Side-chain changes in an antibody Fv modeled against a plasmid antidote protein

The target is a plasmid maintenance system antidote protein from Bacillota, possibly a single domain of it. The site spans several helices and their neighboring loops, and mixes basic side chains with nonpolar and aromatic ones.

Target sequence: MKNDISDFGKEIKIRLIQLNMTQRALAKKIGVSENYLTDIVNGRRSGIKYRAAITSVLYKENIEDRIRIV

Starting Fv: VH: EVKLQESGGGLVQPGGSMKLSCVASGFTISNSFLSWVRQSPEKGLEWVAEILNEFLNYATHYAESVKGKFIISRDDSKSRLYLQMNSLRAEDTGIYYCVLDDPEKMVMSYWGQGTSVTVSS VL: DIQLTQSPAFMAASPGEKVTITCSVSSSVSSQDIHWYQQKSETSPKPWIYGASNLASGVPVRFSGSGSGTSYSLTISSMEAEDAATYYCQQDDDYPYTFGGGTKLEIK

Predicted starting complex, target first:
């Protein structure tokens, strides 16, 4: 199914755990409301406008988030 | 109160160019997604182009029918949205609406009154 | 491209009648990515129902929306004269965003 968000939503959840990043923090980084991001994660919205930004945050250089906090 | 006002429409010959402008008042548009939507009796409502906000690097998207011909742009400091239209054809005739999204609730929350574009010899 | 087919294209209803307008989608979409607009003569479209079922501000409670996957509907529980308008469904599930062809609703 083209817009079965379960795959993308699952990917987001898994990657947030691997990065030790909250969903709230991801929402802030891409300029989206927490409710809208929750809808993407739970498959209620496709999130097509944010797909590139989410992918960038989850899979590009995240050293800053891990090192600076510690 | 959010108000959107389009301008720049009119009559143009096939192959010609035209630039539409939209000014927003009563709202700071910098966080908003902006679109152009056109309407004709033959095709009804047709999404034309979208430009995202600064967080999303002002990414643009176009309907296939206008790719390579139209250029959407924005100037947040002036609260303006633009549509440069080139290589115009009869099928580009219609009313062009400036549209402002609310990303939390719905895609196309605020619409201007529209500006008429007629492409005819 | 995701095609939206509205049915019927035209209808008339008497005051008090129940009205149902349907939007058929060529491939399954997320329900929060289906929206409805009302347009009256000589005016721009107005958001009416967003996310399949949520009423936009100022929309009378006699309106409702429902659906999932490939089938969505807008219902007026009891037709009133002010409801005469053209109604459009729209998807923003994937690019390009697309609209239905509209349903022109008249009062008898």
């Amino acid at each position: 199914m083209k817009n079965d968000i379960s795959d993308f939503g699952k990917e987001i959840k898994i990657r947030l755990i691997q990065l030790n990043m909250t969903q709230r923090a991801l929402a802030k980084k891409i300029g989206v409301s927490e409710n809208y991001l929750t809808d993407i994660v739970n498959g209620r919205r496709s999130g097509i406008k944010y797909r590139a930004a989410i992918t960038s945050v989850l899979y590009k250089e995240n050293i800053e988030d891990r090192i600076r906090i510690v | 109160e959010v108000k959107l006002q389009e301008s720049g429409g009119g009559l143009v010959q096939p192959g010609g160019s035209m630039k539409l402008s939209c000014v927003a008042s009563g709202f700071t548009i910098s966080n908003s997604f902006l679109s152009w939507v056109r309407q004709s009796p033959e095709k009804g409502l047709e999404w034309v182009a979208e430009i995202l906000n600064e967080f999303l690097n002002y990414a643009t998207h176009y309907a296939e029918s206008v790719k390579g011909k139209f250029i959407i742009s924005r100037d947040d400091s002036k609260s303006r949205l633009y549509l440069q239209m080139n290589s115009l054809r009869a099928e580009d005739t219609g009313i062009y609406y400036c549209v402002l999204d609310d990303p939390e609730k719905m895609v196309m929350s605020y619409w201007g009154q529209g500006t008429s574009v007629t492409v005819s010899s | 491209d995701i095609q939206l087919t509205q049915s019927p294209a035209f209808m008339a209803a008497s005051p008090g009648e129940k009205v149902t307008i349907t939007c058929s989608v060529s491939s399954s979409v997320s329900s929060q990515d289906i929206h409805w607009y009302q347009q009256k003569s000589e005016t721009s479209p107005k958001p009416w129902i967003y996310g399949a079922s949520n009423l936009a501000s100022g929309v009378p409670v006699r309106f409702s929306g429902s659906g999932s996957g490939t089938s969505y509907s807008l219902t007026i529980s009891s037709m009133e004269a002010e409801d005469a308008a053209t109604y459009y469904c729209q998807q923003d599930d994937d690019y390009p965003y697309t609209f239905g062809g509209g349903t022109k609703l008249e009062i008898k």

All structures and outcomes are computed rather than measured, so every effect on binding is a prediction. Numbering is sequential along each chain. Binder residues are marked VH or VL, and unmarked residues belong to the target.

Initially, Lys49 forms salt bridges with VH Glu50 and VH Asp101, while VH Phe33 lies against Lys49 and Tyr50. CDR-L1 runs along the target loop containing Arg44, Arg45 and Ser46. Each variant is built on and compared with the reference, the best design so far, beginning with the starting Fv.

1. VH E50Q + VL S28H alters a glutamate paired with Lys49 and a serine whose backbone hydrogen-bonds to Asn3. The double change seems to hurt predicted binding badly. The variant cannot be placed reliably on the target. Loss of the charge facing Lys49 is a plausible cause, but the histidine may also contribute.

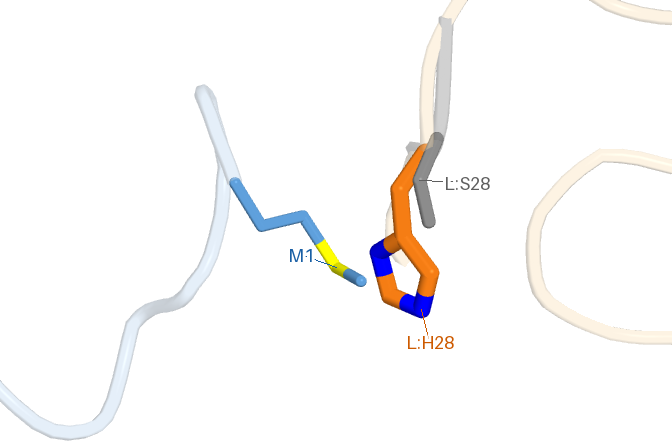
VL S28H near target Met1, with the variant laid onto the reference pose and the old side chain in gray, the new one in orange and the target in blue. Dashes in these pictures mark polar contacts in a single prediction; the discussion ignores those that don't recur across predictions.

2. VL Y95D replaces a CDR-L3 tyrosine that rests against Ile48. On this prediction, it would make binding much weaker. No dependable binding pose emerges. A short, charged aspartate is probably a poor substitute for a ring covering a nonpolar side chain.

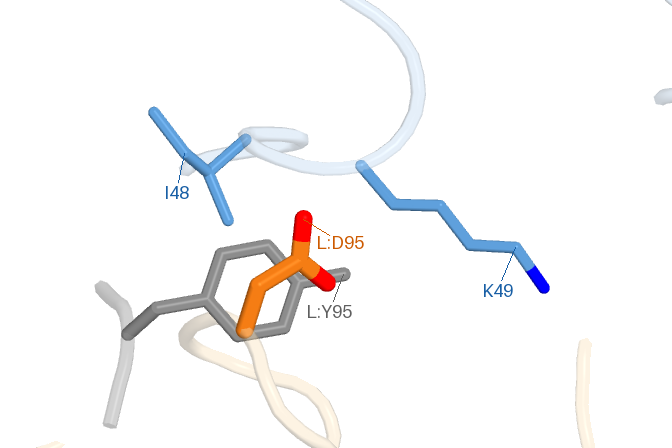
VL Y95D with target Ile48 and Lys49.

3. VL Q32Y + VL D94E changes a glutamine that contacts Arg44 and Arg45, bonding backbone to backbone with the former, and an aspartate salt-bridged to Lys2. The pair is predicted to render the Fv less potent at binding the target. The pose is too uncertain to reveal new contacts or show which change is responsible.

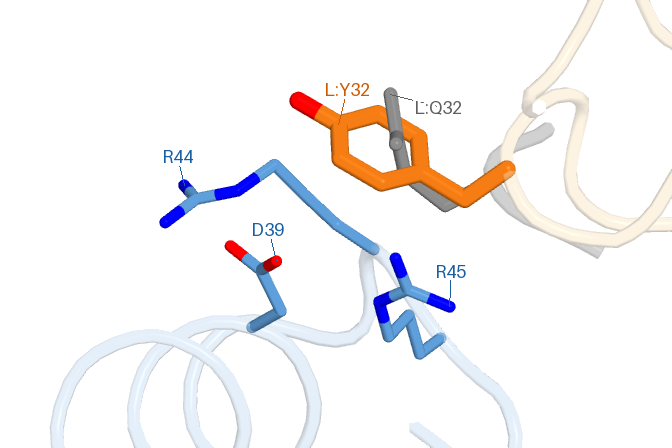
VL Q32Y with target Asp39, Arg44 and Arg45.

4. VH L52V + VL S30F alters a CDR-H2 leucine touching Lys49 and a CDR-L1 serine touching Arg45. When the pair is modeled, the complex is greatly stabilized, and this variant becomes the reference. VH Val52 has no consistent contact, whereas VL Phe30 spreads over Lys2, Ser6 and the loop from Gly43 to Ser46. Backbone hydrogen bonds appear from VH Glu104 to Ser33 and from VH Met106 and VL Gln32 to Arg45, while VL Tyr97 loses its bond to Lys49. Broader packing by the ring may explain the gain, although neither change is tested alone.

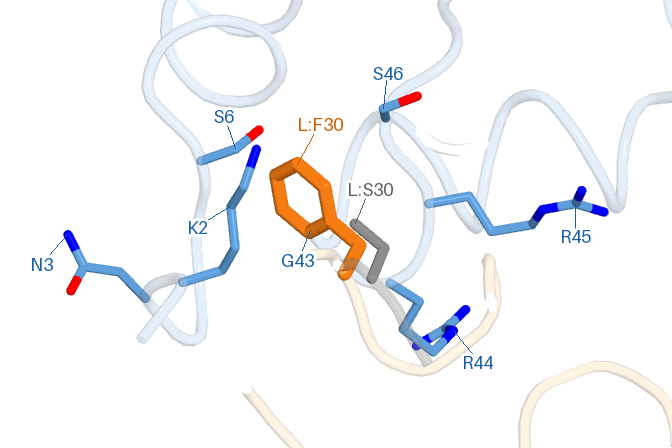
VL S30F with target Lys2, Asn3, Ser6 and Gly43 to Ser46.

5. VH K105L replaces a CDR-H3 lysine whose backbone hydrogen-bonds to Arg45. The change seems to help predicted binding and is carried forward. The leucine keeps the same bond, so the contacts do not explain the gain. Removing a positive charge near a basic surface may reduce repulsion.

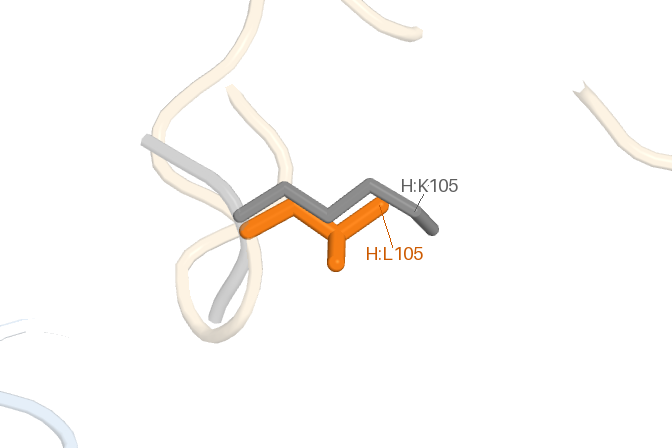
VH K105L, with no target residue close enough to draw.

6. VH M106I changes a methionine that lies against Tyr36 and Tyr50 and bonds to Arg45 through its backbone. On this prediction, binding would be weaker. Isoleucine keeps the backbone bond and Tyr36 but exchanges Tyr50 for Lys49. Lys49 gains a salt bridge to VH Glu50 and loses one to VL Asp92, and VH Glu104 loses its bond to Asn35. The flexible, unbranched methionine probably fits the tyrosines better.

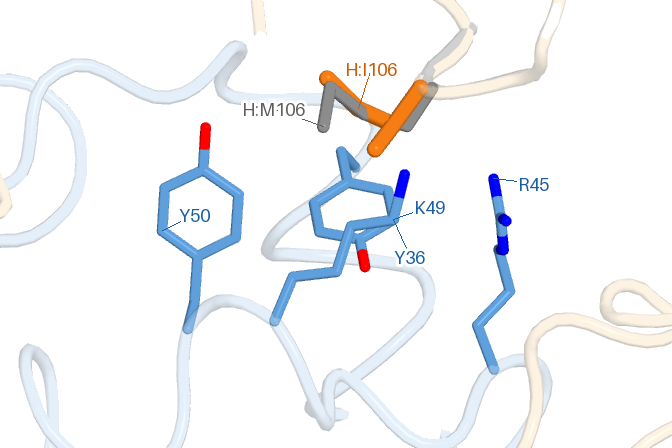
VH M106I with target Tyr36, Arg45, Lys49 and Tyr50.

7. VL F30L + VL H35D replaces the ring covering Gly43 to Ser46 and a histidine that only grazes Arg45. The pair renders the Fv a far weaker predicted binder. VL Leu30 touches Ile5, Arg44 and Arg45 but misses Gly43 and Ser46, and VL Asp35 makes no lasting contact. Hydrogen bonds from VL Gln32 to Arg44 and from VL Asp33 to Ser46 are lost. Poorer coverage of the loop is a likely factor, though the new aspartate may carry its own cost.

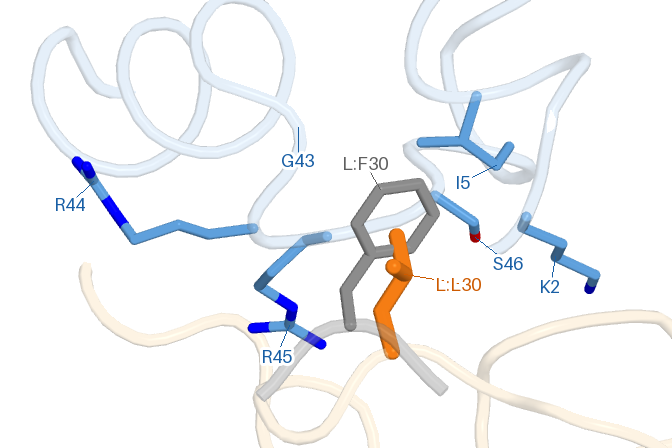
VL F30L with target Lys2, Ile5 and Gly43 to Ser46.

8. VH D101Y + VL F30T changes an aspartate salt-bridged to Lys49 and the same loop-covering ring. In the model, the complex is strongly destabilized. VH Tyr101 touches Lys49 without pairing with its charge, and VH Met106 now meets that lysine too. VL Thr30, like the leucine before it, reaches Ile5, Arg44 and Arg45 but neither Gly43 nor Ser46. The missing salt bridge, the smaller packing surface or both could be responsible.

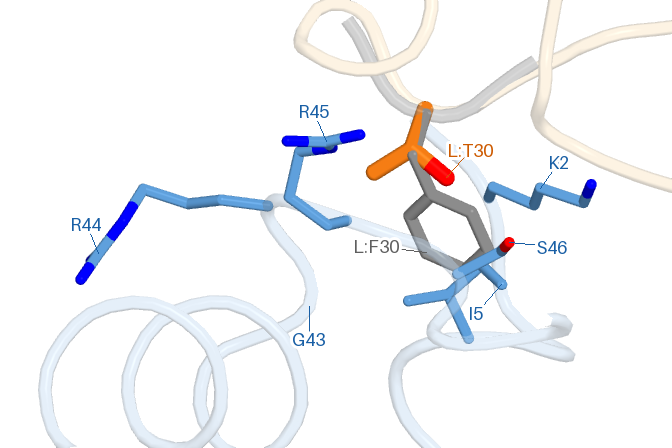
VL F30T with target Lys2, Ile5 and Gly43 to Ser46.

9. VH N53L replaces a CDR-H2 asparagine in marginal contact with Tyr50. The change seems to hurt predicted binding severely. The leucine's contact is equally marginal, and nearby VH Phe55 loses touch with Gly31. These small differences hardly explain the result, but the asparagine may help hold CDR-H2 in shape.

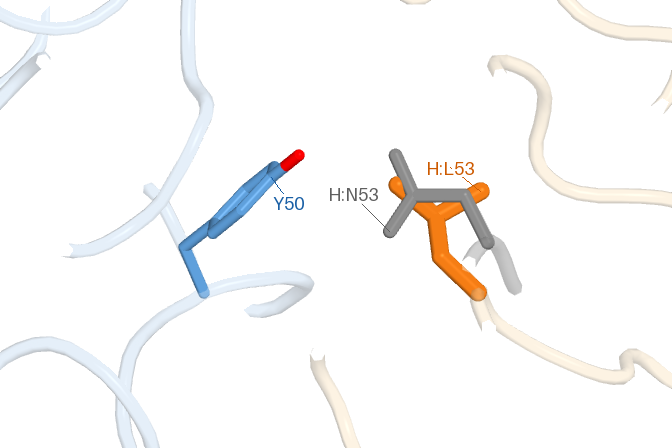
VH N53L with target Tyr50.

10. VH E50D + VH L105F alters a glutamate that now only brushes Lys49 and the leucine whose backbone bonds to Arg45. On this prediction, the pair would make binding far weaker. The variant has no well-defined pose. A shorter acid or a bulkier CDR-H3 residue could disturb the fit, and their effects cannot be separated.

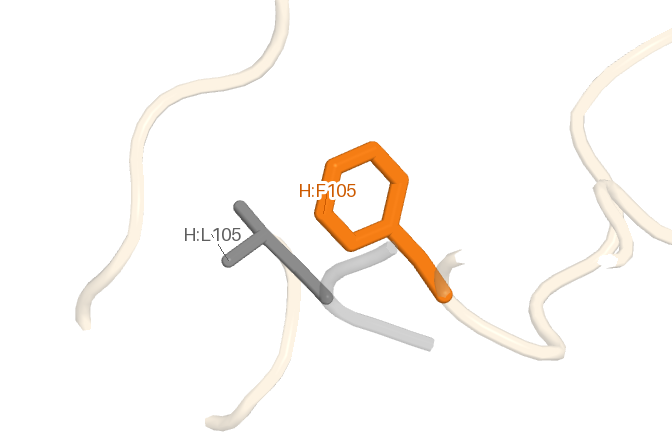
VH L105F, with no target residue near enough to show.

11. VH E104K + VL S28R changes a glutamate that hydrogen-bonds to Asn35 and, through its backbone, to Ser33, along with a serine that skims Met1 and Lys2. The pair is expected to render the Fv less potent at binding. VH Lys104 keeps the backbone bond but loses the one to Asn35, and VL Arg28 finds no stable partner. The lost bond and the added positive charge against a basic site may both matter.

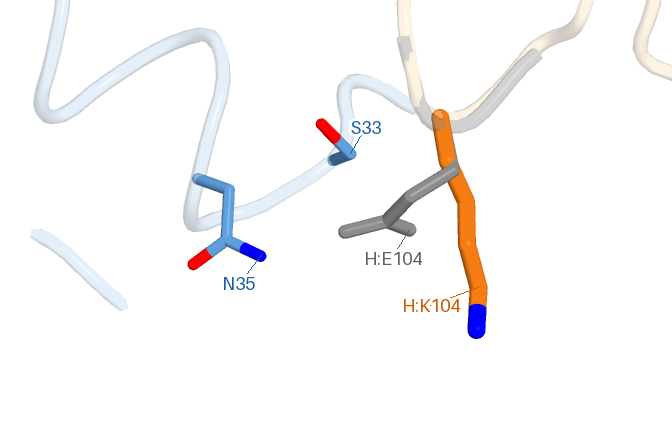
VH E104K with target Ser33 and Asn35.

12. VH M106D + VL Q32D replaces the methionine against Tyr36 and Tyr50 and the glutamine along Arg44 and Arg45, both of which make backbone bonds to the target loop. When the pair is modeled, the complex is greatly destabilized. No reliable pose remains. Aspartate probably suits the aromatic surface poorly despite the basic residues nearby, although the VL change may share the blame.

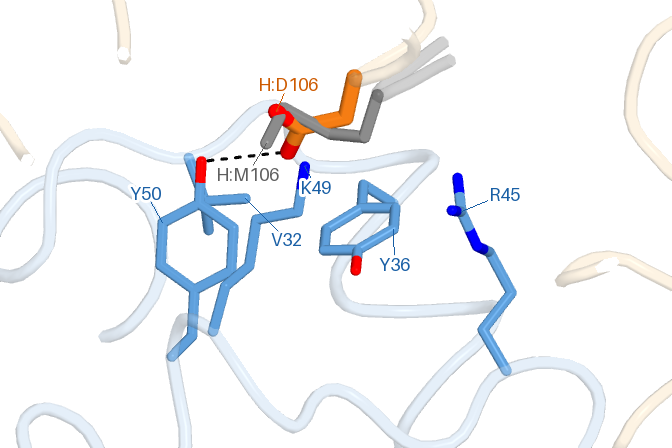
VH M106D with target Val32, Tyr36, Arg45, Lys49 and Tyr50.

13. VH F55K + VL D93Y changes a phenylalanine touching Ile30 and Gly31 and an aspartate whose backbone bonds to Ser46. The double change seems to help predicted binding, and the variant becomes the reference. VH Lys55 retains the old contacts, while VL Tyr93 keeps the backbone bond and adds packing against Ile5 and Ser46. VH Glu50 regains its salt bridge to Lys49, VH Leu56 reaches Ala53, and VH Glu104 bonds to Ser33 by its side chain instead of its backbone. VL Gln32 loses a hydrogen bond to Arg44, as VL Asp33 does to Ser46. The added packing and salt bridge may outweigh these losses, but the gain belongs to the pair.

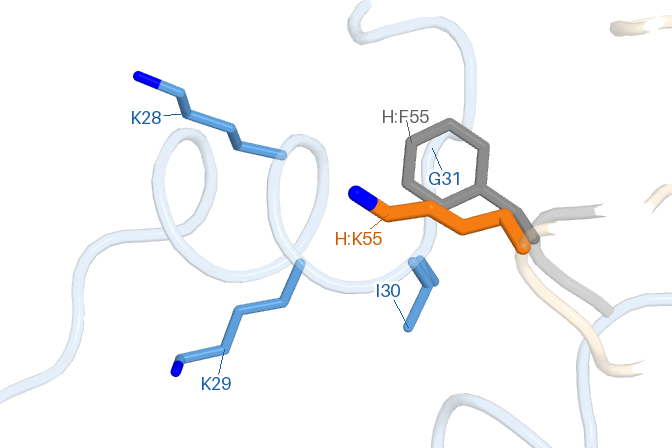
VH F55K with target Lys28, Lys29, Ile30 and Gly31.

14. VH F33I + VH L56Y alters the ring against Lys49 and Tyr50 and a leucine touching Ile30, Tyr50 and Ala53. On this prediction, binding would be much weaker. VH Ile33 keeps its partners, but VH Tyr56 retains only Ala53. Neighboring contacts rearrange: VH Val52 meets Tyr50, VH Lys55 trades Gly31 for a bond to the Lys28 backbone, and VH Glu104 loses its bond to Ser33. Tyrosine may be too large for the patch that leucine fills, and losing the CDR-H1 ring may add to the cost.

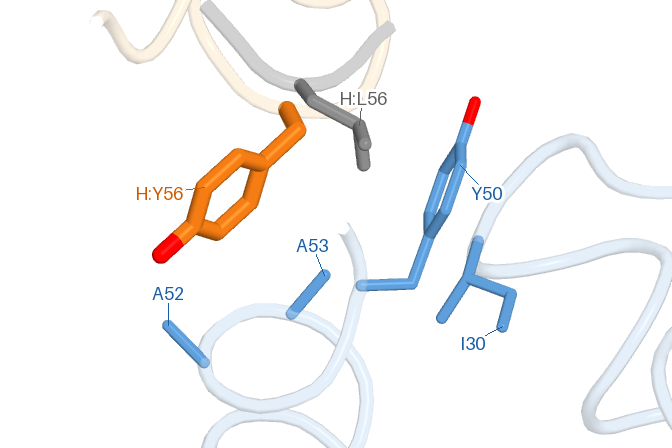
VH L56Y with target Ile30, Tyr50, Ala52 and Ala53.

15. VH M106E + VL D33E replaces the methionine now touching Tyr36, Lys49 and Tyr50, and an aspartate that pairs with Arg45 and bonds to the Ser46 backbone. The pair is predicted to render the Fv far less potent at binding. VH Glu106 has no persistent contact, and both it and VH Leu105 lose their backbone bonds to Arg45. VL Glu33 keeps the Ser46 bond but not the salt bridge. A restored bond from VL Tyr97 to Lys49 does not compensate. An acid again appears ill suited to the tyrosine surface, though the lost salt bridge could also matter.

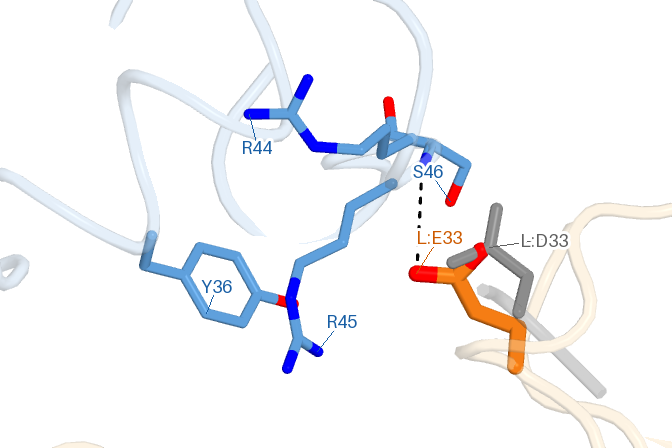
VL D33E with target Tyr36, Arg44, Arg45 and Ser46.

16. VL Y93R changes the tyrosine that lies against Ile5 and Ser46. When it is modeled, the complex is strongly destabilized. Arginine keeps the backbone bond to Ser46 but none of the packing. VL Asp94 parts from Ile5, VL Tyr95 from Lys49 and VH Leu56 from Ala53, although backbone bonds to Ser33 and Arg44 return. This single change suggests that the position benefits from an uncharged ring, and that positive charge may be an added liability.

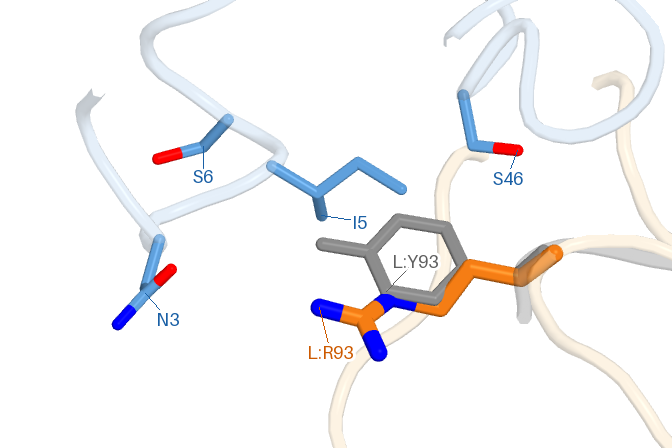
VL Y93R with target Asn3, Ile5, Ser6 and Ser46.

The best design overall is variant 13, which carries VH L52V + F55K + K105L and VL S30F + D93Y. It is predicted to bind far better than the starting Fv, and its interface is modeled with confidence.

Final Fv: VH: EVKLQESGGGLVQPGGSMKLSCVASGFTISNSFLSWVRQSPEKGLEWVAEIVNEKLNYATHYAESVKGKFIISRDDSKSRLYLQMNSLRAEDTGIYYCVLDDPELMVMSYWGQGTSVTVSS VL: DIQLTQSPAFMAASPGEKVTITCSVSSSVFSQDIHWYQQKSETSPKPWIYGASNLASGVPVRFSGSGSGTSYSLTISSMEAEDAATYYCQQDYDYPYTFGGGTKLEIK

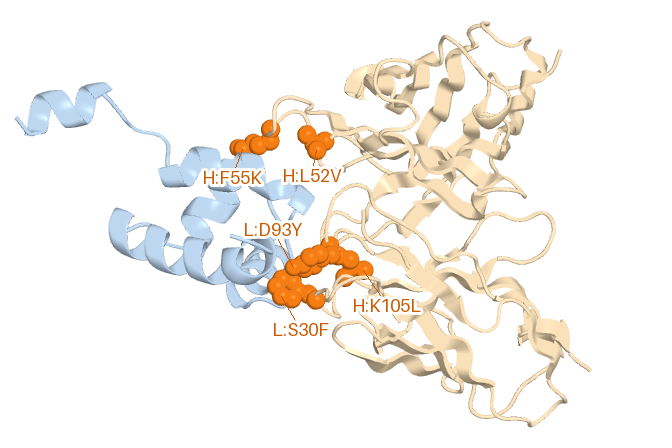
The whole final complex, with the target in pale blue, the binder in pale orange and side chains that differ from the start as orange spheres.

The predictions favor a binder that combines broad packing with well-placed acids. On VL, they favor aromatic side chains: VL Phe30 over the Gly43 to Ser46 loop, VL Tyr93 against Ile5 and Ser46, and VL Tyr95 against Ile48 and Lys49. On VH, they favor flexible, nonpolar VH Met106 against Tyr36 and Tyr50, with VH Phe33 and VH Leu56 also around Tyr50. VH Glu50 and VH Asp101 supply negative charge to Lys49, as VL Asp33 and VL Asp92 do to Arg45, which is also held by the CDR-H3 and CDR-L1 backbones. Leucine is preferred to lysine at VH 105, and asparagine to leucine at VH 53, for reasons the contacts leave open.

The predictions disfavor acids in place of packing residues, smaller side chains at VL 30, and changes to the acids facing Lys49 and Arg45. Added positive charge generally fares poorly, although VH Lys55 is accommodated. The evidence is firmest at VH 53, 105 and 106 and VL 93 and 95, where changes are tested singly; the other preferences rest on paired changes or modeled contacts alone.